RNA 2',3'-cyclic phosphodiesterase minibinder: substitutions at the interface, one design at a time

The target is a bacterial RNA 2',3'-cyclic phosphodiesterase, possibly one domain of a longer protein.

Target sequence: MRLFVALEISREVRENLAALMDELRGRIAQARWLRAENLHVTLKFMGEAGLEKMEGIRAALAGVRTVAPVEMEFRGLGCFPEARRARVLWVDAAAGPELARLAAGIEDALEPLEFGREQREFSSHLTVARFPQGPGDARKLQAALDEYGKRSHGRHTAREFCLYQSELQQGGSKYTRLACWPLNGAGDSA

Starting minibinder sequence: MEEKFELTEKEMEDILKKNPDAKPAPKPSSEGYIDYYFQKDGKDHFIEIDPNGKIILIIEPSLN

Predicted complex (target, then binder):
Amino acid sequence: MRLFVALEISREVRENLAALMDELRGRIAQARWLRAENLHVTLKFMGEAGLEKMEGIRAALAGVRTVAPVEMEFRGLGCFPEARRARVLWVDAAAGPELARLAAGIEDALEPLEFGREQREFSSHLTVARFPQGPGDARKLQAALDEYGKRSHGRHTAREFCLYQSELQQGGSKYTRLACWPLNGAGDSA
Amino acid sequence: MEEKFELTEKEMEDILKKNPDAKPAPKPSSEGYIDYYFQKDGKDHFIEIDPNGKIILIIEPSLN
């Protein structure tokens, strides 16, 4: 089964992002938009895992040390590599250093189970579209980037992180939440 | 007009070694995709690794 670890977003942020995607859908014809229900902030993509690893994965994630809920602001609009040849469109999930530490702690917990460490620097973002055939008229995409580049899409405090199964289906991915663990402030924790 | 080729892992590794200026997309990928971009011989090259590990090389003119 294909697995990943992520933070959910609030209903309010999800609705704001759905409205953004609906606004842009008529302006950026080449985009394949994600479903609003699939939007999340990925901490670790794990890839394929056999069912025999599931007990160990759950135990490793349950042991991840957490200290506080993660406060996030969703803002802007960005793309990769650039508007004229864009393949990915996203918004930033801006947070304090606790988000990157959480991601690193999850990496540490899963590495002994043969889920390799990500070598790229952590940069939180939320993908809203892909461009399988490129962006088409790049001027329309660039205009959207300019218009929404400093816009806030809302704030959310994540209070848990979750393990998900991802299944590719016609019309996009289906995500099934398998387990969640609290992001608690452990004032006296050990 | 674009051209698409399915690659093995070895073929992708060889291409990335020959193109050290290839830019990876920011981490983490929210859908489990890994994307690279580089320019070679006046053409845009994209490597896309999907969530199932399928690797596609896409080559198109830079002004397309």
């Amino acid at each position: 089964m294909r697995l990943f670890v992520a933070l959910e977003i609030s209903r309010e942020v999800r609705e704001n992002l759905a409205a953004l995607m609906d606004e842009l859908r008529g302006r950026i014809a080449q985009a394949r938009w994600l479903r609003a229900e699939n939007l999340h902030v990925t901490l670790k993509f794990m890839g394929e895992a056999g069912l025999e690893k599931m007990e160990g994965i759950r135990a490793a994630l349950a042991g991840v040390r957490t200290v506080a809920p993660v406060e996030m602001e969703f803002r802007g609009l960005g793309c990769f590599p650039e508007a004229r040849r864009a393949r990915v469109l996203w918004v930033d999930a801006a947070a304090g250093p606790e988000l990157a530490r959480l991601a690193a702690g999850i990496e540490d917990a899963l590495e002994p189970l043969e889920f390799g460490r990500e070598q790229r620097e952590f940069s939180s973002h939320l993908t809203v579209a892909r461009f399988p055939q490129g962006p088409g008229d790049a001027r329309k995409l660039q205009a959207a980037l300019d218009e929404y580049g400093k816009r806030s899409h809302g704030r959310h405090t994540a209070r848990e992180f979750c393990l998900y199964q991802s299944e590719l289906q016609q019309g996009g991915s289906k995500y099934t939440r398998l387990a969640c663990w609290p992001l608690n402030g452990a004032g006296d924790s050990a | 007009m674009e051209e698409k080729f399915e690659l093995t892992e070895k073929e992708m590794e060889d291409i990335l070694k020959k193109n050290p200026d290839a830019k990876p997309a920011p981490k983490p990928s929210s859908e489990g995709y890994i994307d690279y971009y580089f320019q070679k011989d006046g053409k845009d090259h994209f490597i896309e690794i999907d969530p199932n590990g399928k690797i596609i090389l896409i080559i198109e003119p830079s002004l397309n």

All the structures and binding outcomes below were computed by a structure prediction model; nothing here was measured in an assay.

1. I58D was the only substitution in this design. As far as binding the target goes, it was predicted to be beneficial, so it became the current lead. Residue 58 sits on the binder's last strand, where Ile58 made only slight contact with the target's Arg87. Asp58 formed a salt bridge with that arginine. The likely reason is charge: an acid suits a basic neighbour better than a greasy side chain does. With a single substitution, the gain can be credited to this position.

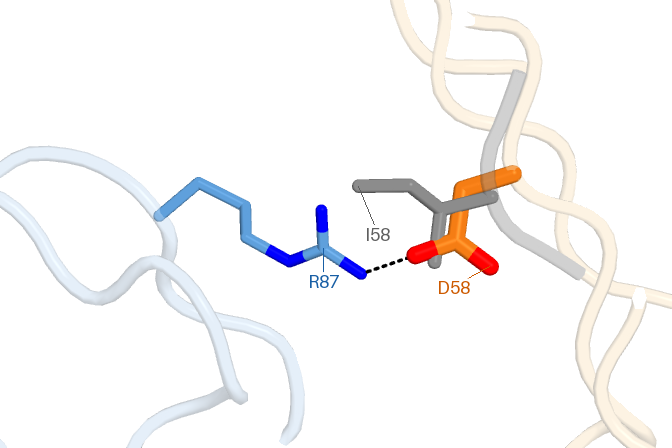
Close-up of I58D beside the target's Arg87, with the old side chain in gray, the new one in orange and the target in blue. Each close-up shows one of several predicted models, with close polar atoms joined by dashes; the text goes by what most predictions agree on, which may be fewer bonds.

2. K23L, Y36M and P51W were made together. The sequence containing them was predicted to bind the target more loosely, and the lead stayed as it was. Leu23 and Met36 touched the target's Phe80 as slightly as Lys23 and Tyr36 had. Trp51, in a loop, kept Pro51's packing on Arg2 and Phe45 and added Ser166, Leu168 and Ser173. Elsewhere, Ala25 lost its backbone hydrogen bond to Arg120, and Phe46 lost its packing on Arg85. Perhaps the bulky tryptophan cost more in fit than its extra contacts returned, but the three changes can't be separated.

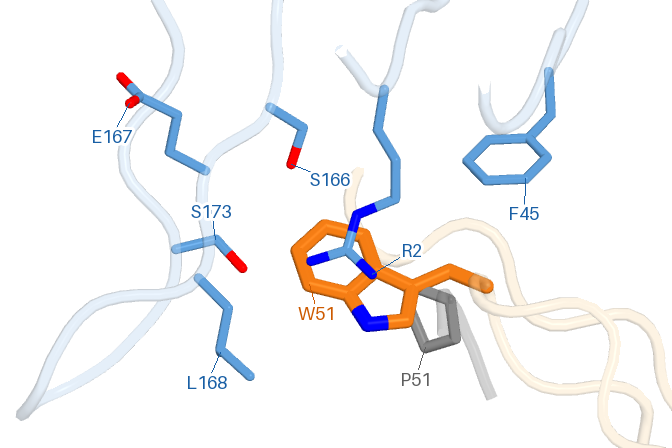
Close-up of P51W with the target's Arg2, Phe45, Ser166, Glu167, Leu168 and Ser173.

3. N64A changed the last residue of the chain. For binding to the target, it was inconsequential in the model's estimate, and it was not carried forward. Asn64 had only grazed the target's Arg84, and Ala64 did the same. The binder's Lys27 picked up a salt bridge with the target's Glu107, with no visible benefit. A side chain that contributes so little can probably be trimmed without much consequence.

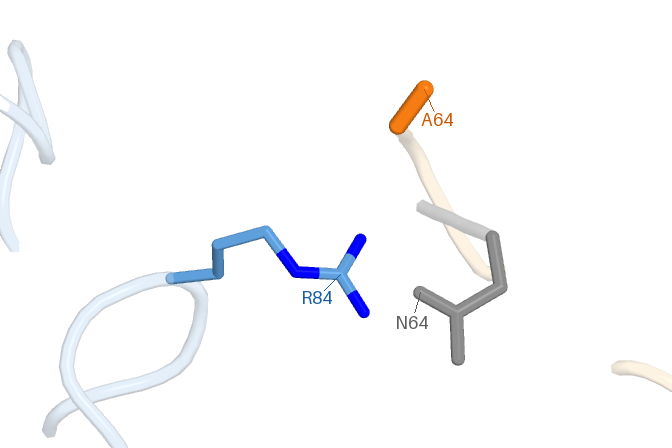
Close-up of N64A near the target's Arg84, with the old binder laid onto the new pose.

4. Y33R and N64E were paired. Per the model, binding after these substitutions moved downward relative to the current lead, which was kept. Tyr33, in a loop, had packed on the target's Arg130. Arg33 still packed there, but now placed two positive charges close together, a plausible reason for the loss. Glu64 did gain a salt bridge with Arg84, and Glu31 gained one with Arg130. Glu48 switched its salt bridge from Arg130 to Arg87, and Phe46 lost its packing on Arg85. New salt bridges were not enough to rescue the pair.

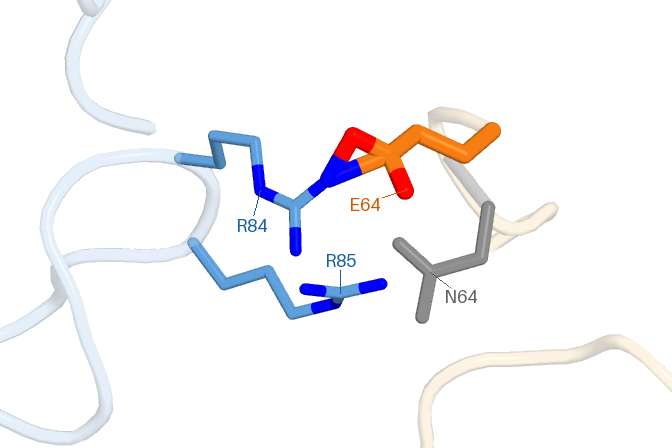
Close-up of N64E with the target's Arg84 and Arg85.

5. E31W, D35F and D44E went in together. As far as binding the target goes, the set was predicted to be strongly detrimental, and the lead was retained. Before the change, Glu31 bridged to the target's Arg32 and packed on Leu34, Asp35 packed on Phe80 and bridged to Arg130, and Asp44 packed on and bridged to Arg85. The model could not place the new binder with confidence, so there are no new contacts to interpret. Two of the three substitutions removed an acid from beside an arginine, which may be part of the problem. D44E kept its charge, and its own share is unknown.

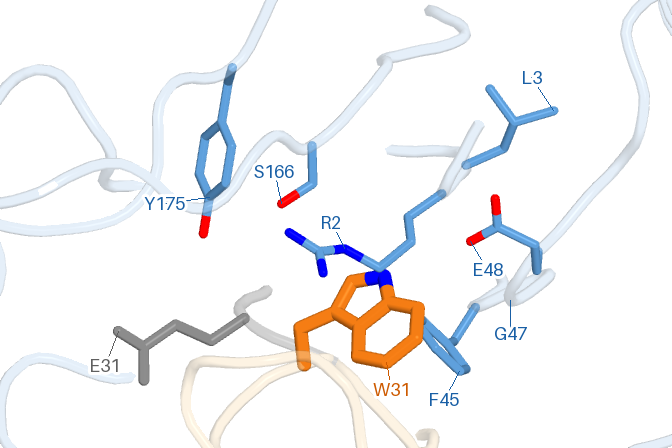
Close-up of E31W with the target's Arg2, Leu3, Phe45, Gly47, Glu48, Ser166 and Tyr175.

6. A25I and P51R were combined. The sequence containing them was predicted to bind the target far more loosely, and the lead did not change. Ala25 had packed on the target's Phe80, while its backbone hydrogen-bonded to Arg120. Pro51 had packed on Arg2 and Phe45. No reliable placement came out for the variant. Isoleucine is larger than alanine, and Arg51 would bring a positive charge towards Arg2, so crowding and repulsion are both reasonable suspicions. The design doesn't show which mattered more.

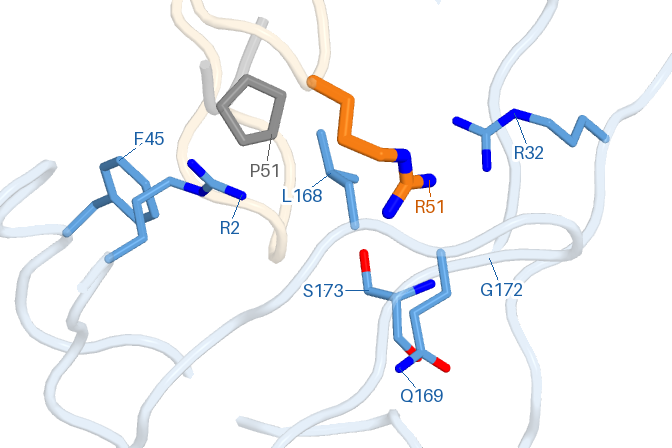
Close-up of P51R laid onto the earlier design's pose, with the target's Arg2, Arg32, Phe45, Leu168, Gln169, Gly172 and Ser173.

7. S29A, E31D and E60T were introduced together. For binding to the target, the trio was beneficial by prediction, and all three were carried forward. The clearest shift was at loop residue 31: Glu31 had bridged to the target's Arg32 and packed on Leu34, whereas Asp31 bridged to Arg130 and packed on Thr127. Ala29 still made only slight contacts. Thr60 gave up Glu60's salt bridge with Arg87. Ser30 gained a side-chain hydrogen bond to the backbone of Thr127, and Asn52 packed on Leu168. The shorter acid may simply have suited the Arg130 site better, though the credit belongs to the set.

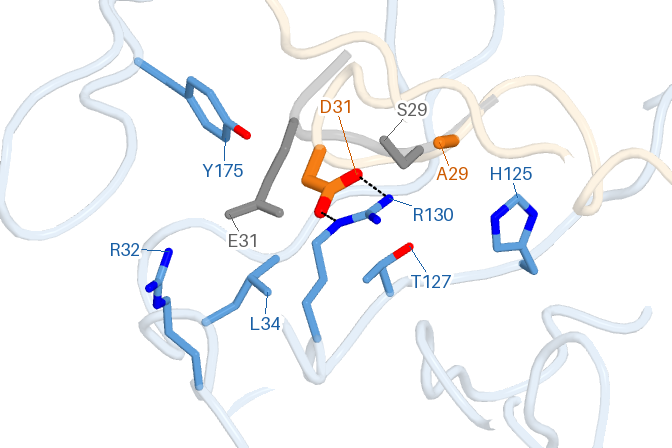
Close-up of E31D and S29A with the target's Arg32, Leu34, His125, Thr127, Arg130 and Tyr175.

8. D31E, D35E and P51R were tried as a set. Per the model, binding moved downward relative to the current lead, so none was kept. Glu31 swapped the Arg130 salt bridge for hydrogen bonds to the target's Ser166 and Ser173. Glu35 bridged to Arg120 instead of Arg130 and no longer packed on Phe80. Arg51 packed on Leu168 but sat near Arg32, a like charge, and Pro51's backbone hydrogen bond to Arg2 was gone. Both acids kept their charge, so side-chain length may matter here: the longer versions reached other partners and left Arg130.

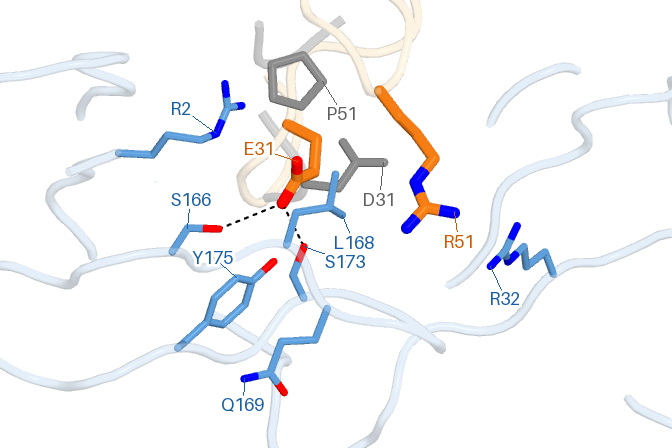
Close-up of D31E and P51R, with the old binder laid onto the new pose and the target's Arg2, Arg32, Ser166, Leu168, Gln169, Ser173 and Tyr175.

9. D31L, Y33N and F46I were made at once. As far as binding the target goes, they were predicted to be severely detrimental, and the lead stood. Asp31 had bridged to the target's Arg130, Tyr33 had packed on that same arginine, and Phe46, on a strand, had packed on Pro81, Arg85 and Arg87. The model found no dependable pose for the replacement. The set removed one negative charge and two aromatic rings from an arginine-rich surface, which probably hurt, but no single change can be blamed.

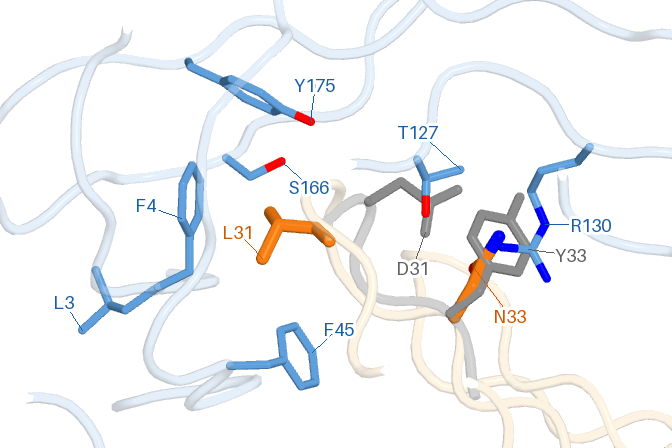
Close-up of D31L and Y33N with the target's Leu3, Phe4, Phe45, Thr127, Arg130, Ser166 and Tyr175.

10. A29S stood alone, restoring the starting residue at that position. The sequence containing it was predicted to bind the target with essentially unchanged tightness, and the lead kept Ala29. Ala29 had lightly touched the target's Thr42, His125 and Arg130; Ser29 touched the same residues and Thr127, just as lightly. Both side chains are small, and the added hydroxyl formed no listed hydrogen bond, which fits the flat result.

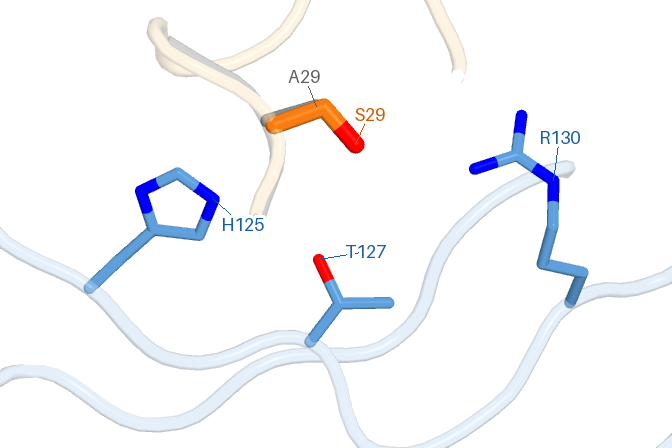
Close-up of A29S with the target's His125, Thr127 and Arg130.

11. D31L and F46W were paired. For binding to the target, they were very harmful according to the model, and the lead was unchanged. This time there was a pose to inspect. Leu31 packed on the target's Phe4 and Tyr175 but had lost the salt bridge with Arg130. Trp46 kept Pro81 and Arg87 but not Arg85, and Tyr37 stopped packing on Arg85 too. Losing the charge pairing with Arg130 is one likely cost, and greasy contacts did not make up for it. The tryptophan's share remains open.

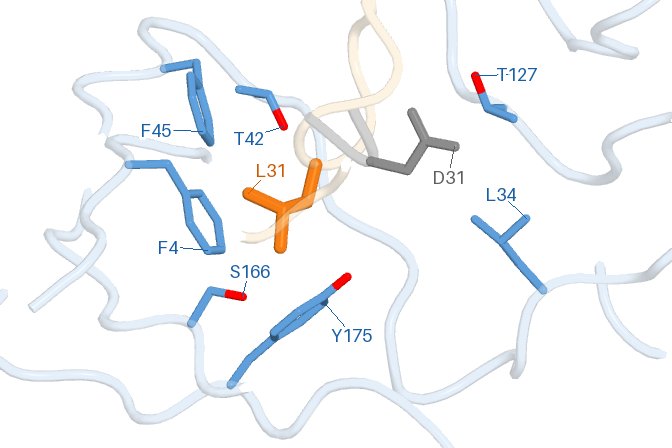
Close-up of D31L with the target's Phe4, Leu34, Thr42, Phe45, Thr127, Ser166 and Tyr175.

12. K27G and I34T came as a pair. Per the model, binding moved upward relative to the current lead, and both were carried forward. Lys27, in a loop, had bridged to the target's Glu118 but also sat close to the like-charged Arg120. Gly27 dropped all side-chain contacts and kept the backbone-to-backbone hydrogen bond with Ser123. Thr34 touched Arg120 as lightly as Ile34 had. Relief of the repulsion at Arg120 is a fair guess at the reason. The gain came even though Ser30 lost its backbone hydrogen bond to Thr42 and Phe46 its packing on Arg85.

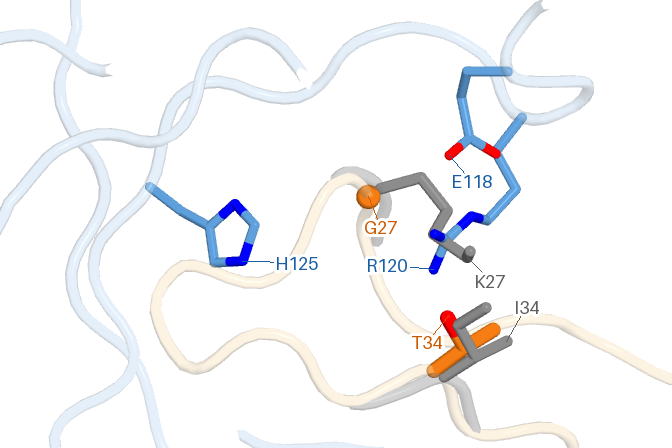
Close-up of K27G and I34T with the target's Glu118, Arg120 and His125.

13. P51S and G53P were made together. As far as binding the target goes, the pair was predicted to be heavily detrimental, and the lead was kept. Pro51's backbone had hydrogen-bonded to the target's Arg2, while Gly53 had no steady contact with the target at all. The model gave no trustworthy pose afterwards. Proline is much more rigid than glycine, so G53P may have disturbed the binder's own shape, but the contacts cannot confirm that or separate the two changes.

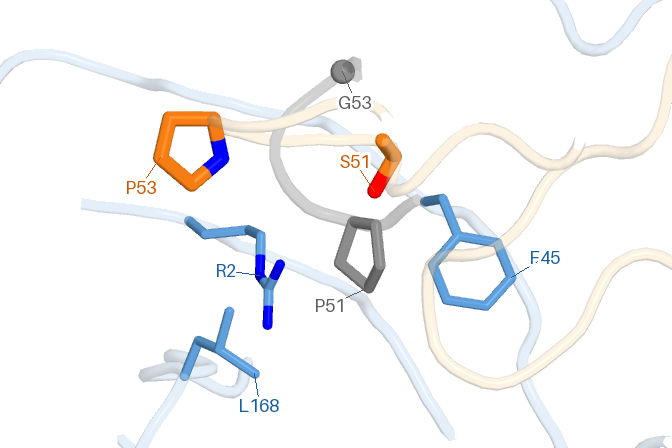
Close-up of P51S and G53P with the target's Arg2, Phe45 and Leu168.

14. P24A and A29S were combined. The sequence containing them was predicted to bind the target more tightly, and both were carried forward. Ala24, in a loop, packed on the target's Arg120 just as Pro24 had. Ser29 again made only slight contacts, now including Phe45. Nearby, Lys23 began packing on Phe80 and Pro51 on Phe45, while Asn64 lost a backbone hydrogen bond to Arg84. A29S had been neutral alone in an earlier background, which points towards P24A without proving it. Alanine's freer backbone may have let the loop settle better.

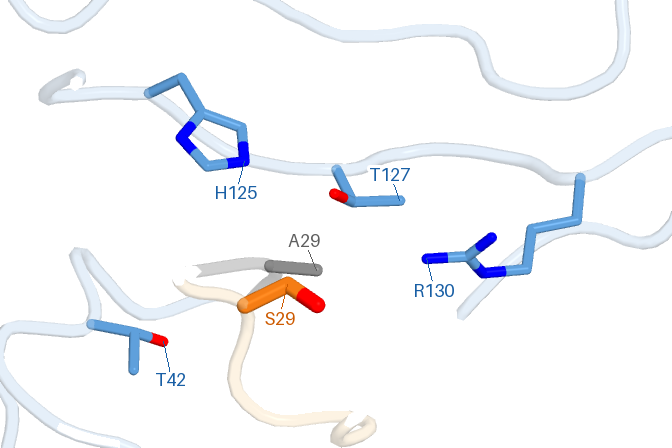
Close-up of A29S with the target's Thr42, His125, Thr127 and Arg130.

15. K23R and D35K were tested together. For binding to the target, they were harmful by the model's reckoning, and the lead remained. Arg23 looked productive: it packed on the target's Phe80 and Pro81, hydrogen-bonded to the backbone of Pro81 and bridged to Glu82. Lys35, however, replaced an acid that had bridged to Arg130, and it ended up close to Arg120, another positive charge. That reversal is the likelier culprit. Contacts with Arg2 from Pro51 and Asn52 also disappeared.

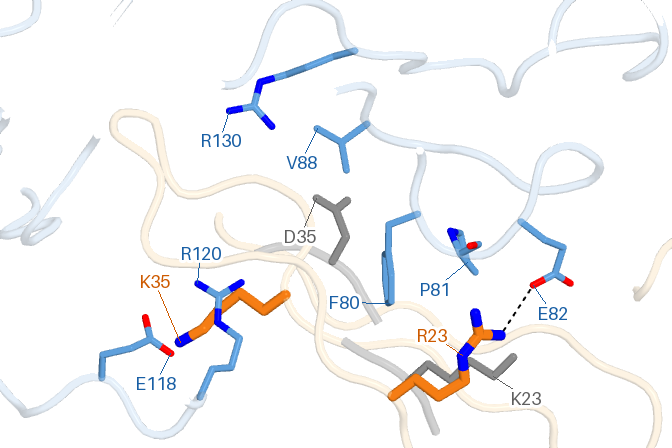
Close-up of D35K and K23R with the target's Phe80, Pro81, Glu82, Val88, Glu118, Arg120 and Arg130.

16. S29F, D35L and Y37Q were made as a set. Per the model, binding moved sharply downward relative to the current lead, which was retained. Phe29 packed on the target's Val88 and His125. Leu35 still packed on Phe80 but had no charge to offer Arg130. Gln37 kept Phe80 and Pro81 but lost both the packing and the hydrogen bond that Tyr37 had made with Arg85. Weaker pairing with the two arginines probably outweighed the new greasy contacts, although the individual contributions are unresolved.

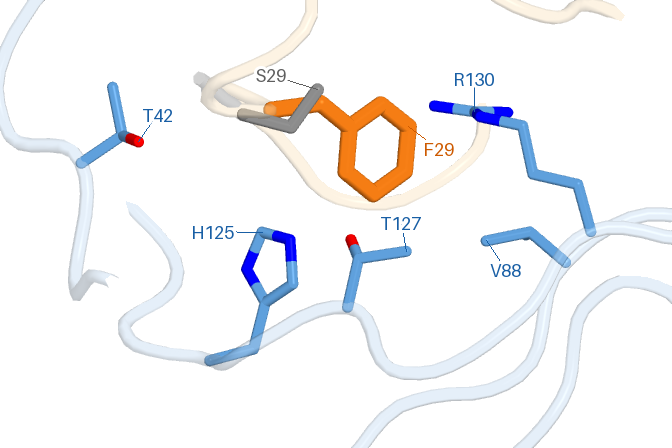
Close-up of S29F with the target's Thr42, Val88, His125, Thr127 and Arg130.

The best design overall was therefore the one from paragraph 14, predicted to bind far better than the starting sequence. It differs from the start by P24A, K27G, E31D, I34T, I58D and E60T.

Final minibinder sequence: MEEKFELTEKEMEDILKKNPDAKAAPGPSSDGYTDYYFQKDGKDHFIEIDPNGKIILDITPSLN

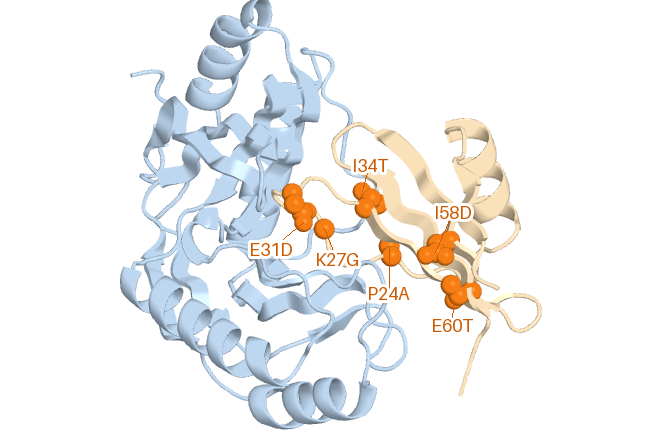
The whole final complex, with the target in pale blue, the binder in pale orange and the side chains that differ from the start as orange spheres.

What this target wants from a binder, going by the predictions, is acids held at the right distance from its arginines. Asp31 and Asp35 both pair with Arg130, Asp44 with Arg85 and Asp58 with Arg87. Only I58D was isolated. At 31 and 35, sets that brought in greasy side chains, a lysine or the longer glutamate all lost, so aspartate is favored at both, with the caveat that other changes came along. Not every acid is needed: E60T was tolerated within a winning set.

Aromatic residues are favored at 33, 37 and 46, where they pack on arginines and, for Tyr37 and Phe46, on Pro81. Replacements there appeared only in losing sets, including tryptophan at 46, so keeping Tyr33, Tyr37 and Phe46 is the cautious choice.

The loop from 24 to 29 favors small residues. Ala24, Ala25 and Gly27 sit against Phe80, Arg120 and Ser123, partly through backbone hydrogen bonds, and position 29 accepts alanine or serine equally. Pro51 is best left alone: tryptophan, arginine and serine there all came in losing sets. Position 64 seems to matter little.

The things to avoid are positive charge facing Arg120 or Arg130, bulk in the tight loop, and trading a salt bridge for greasy contacts.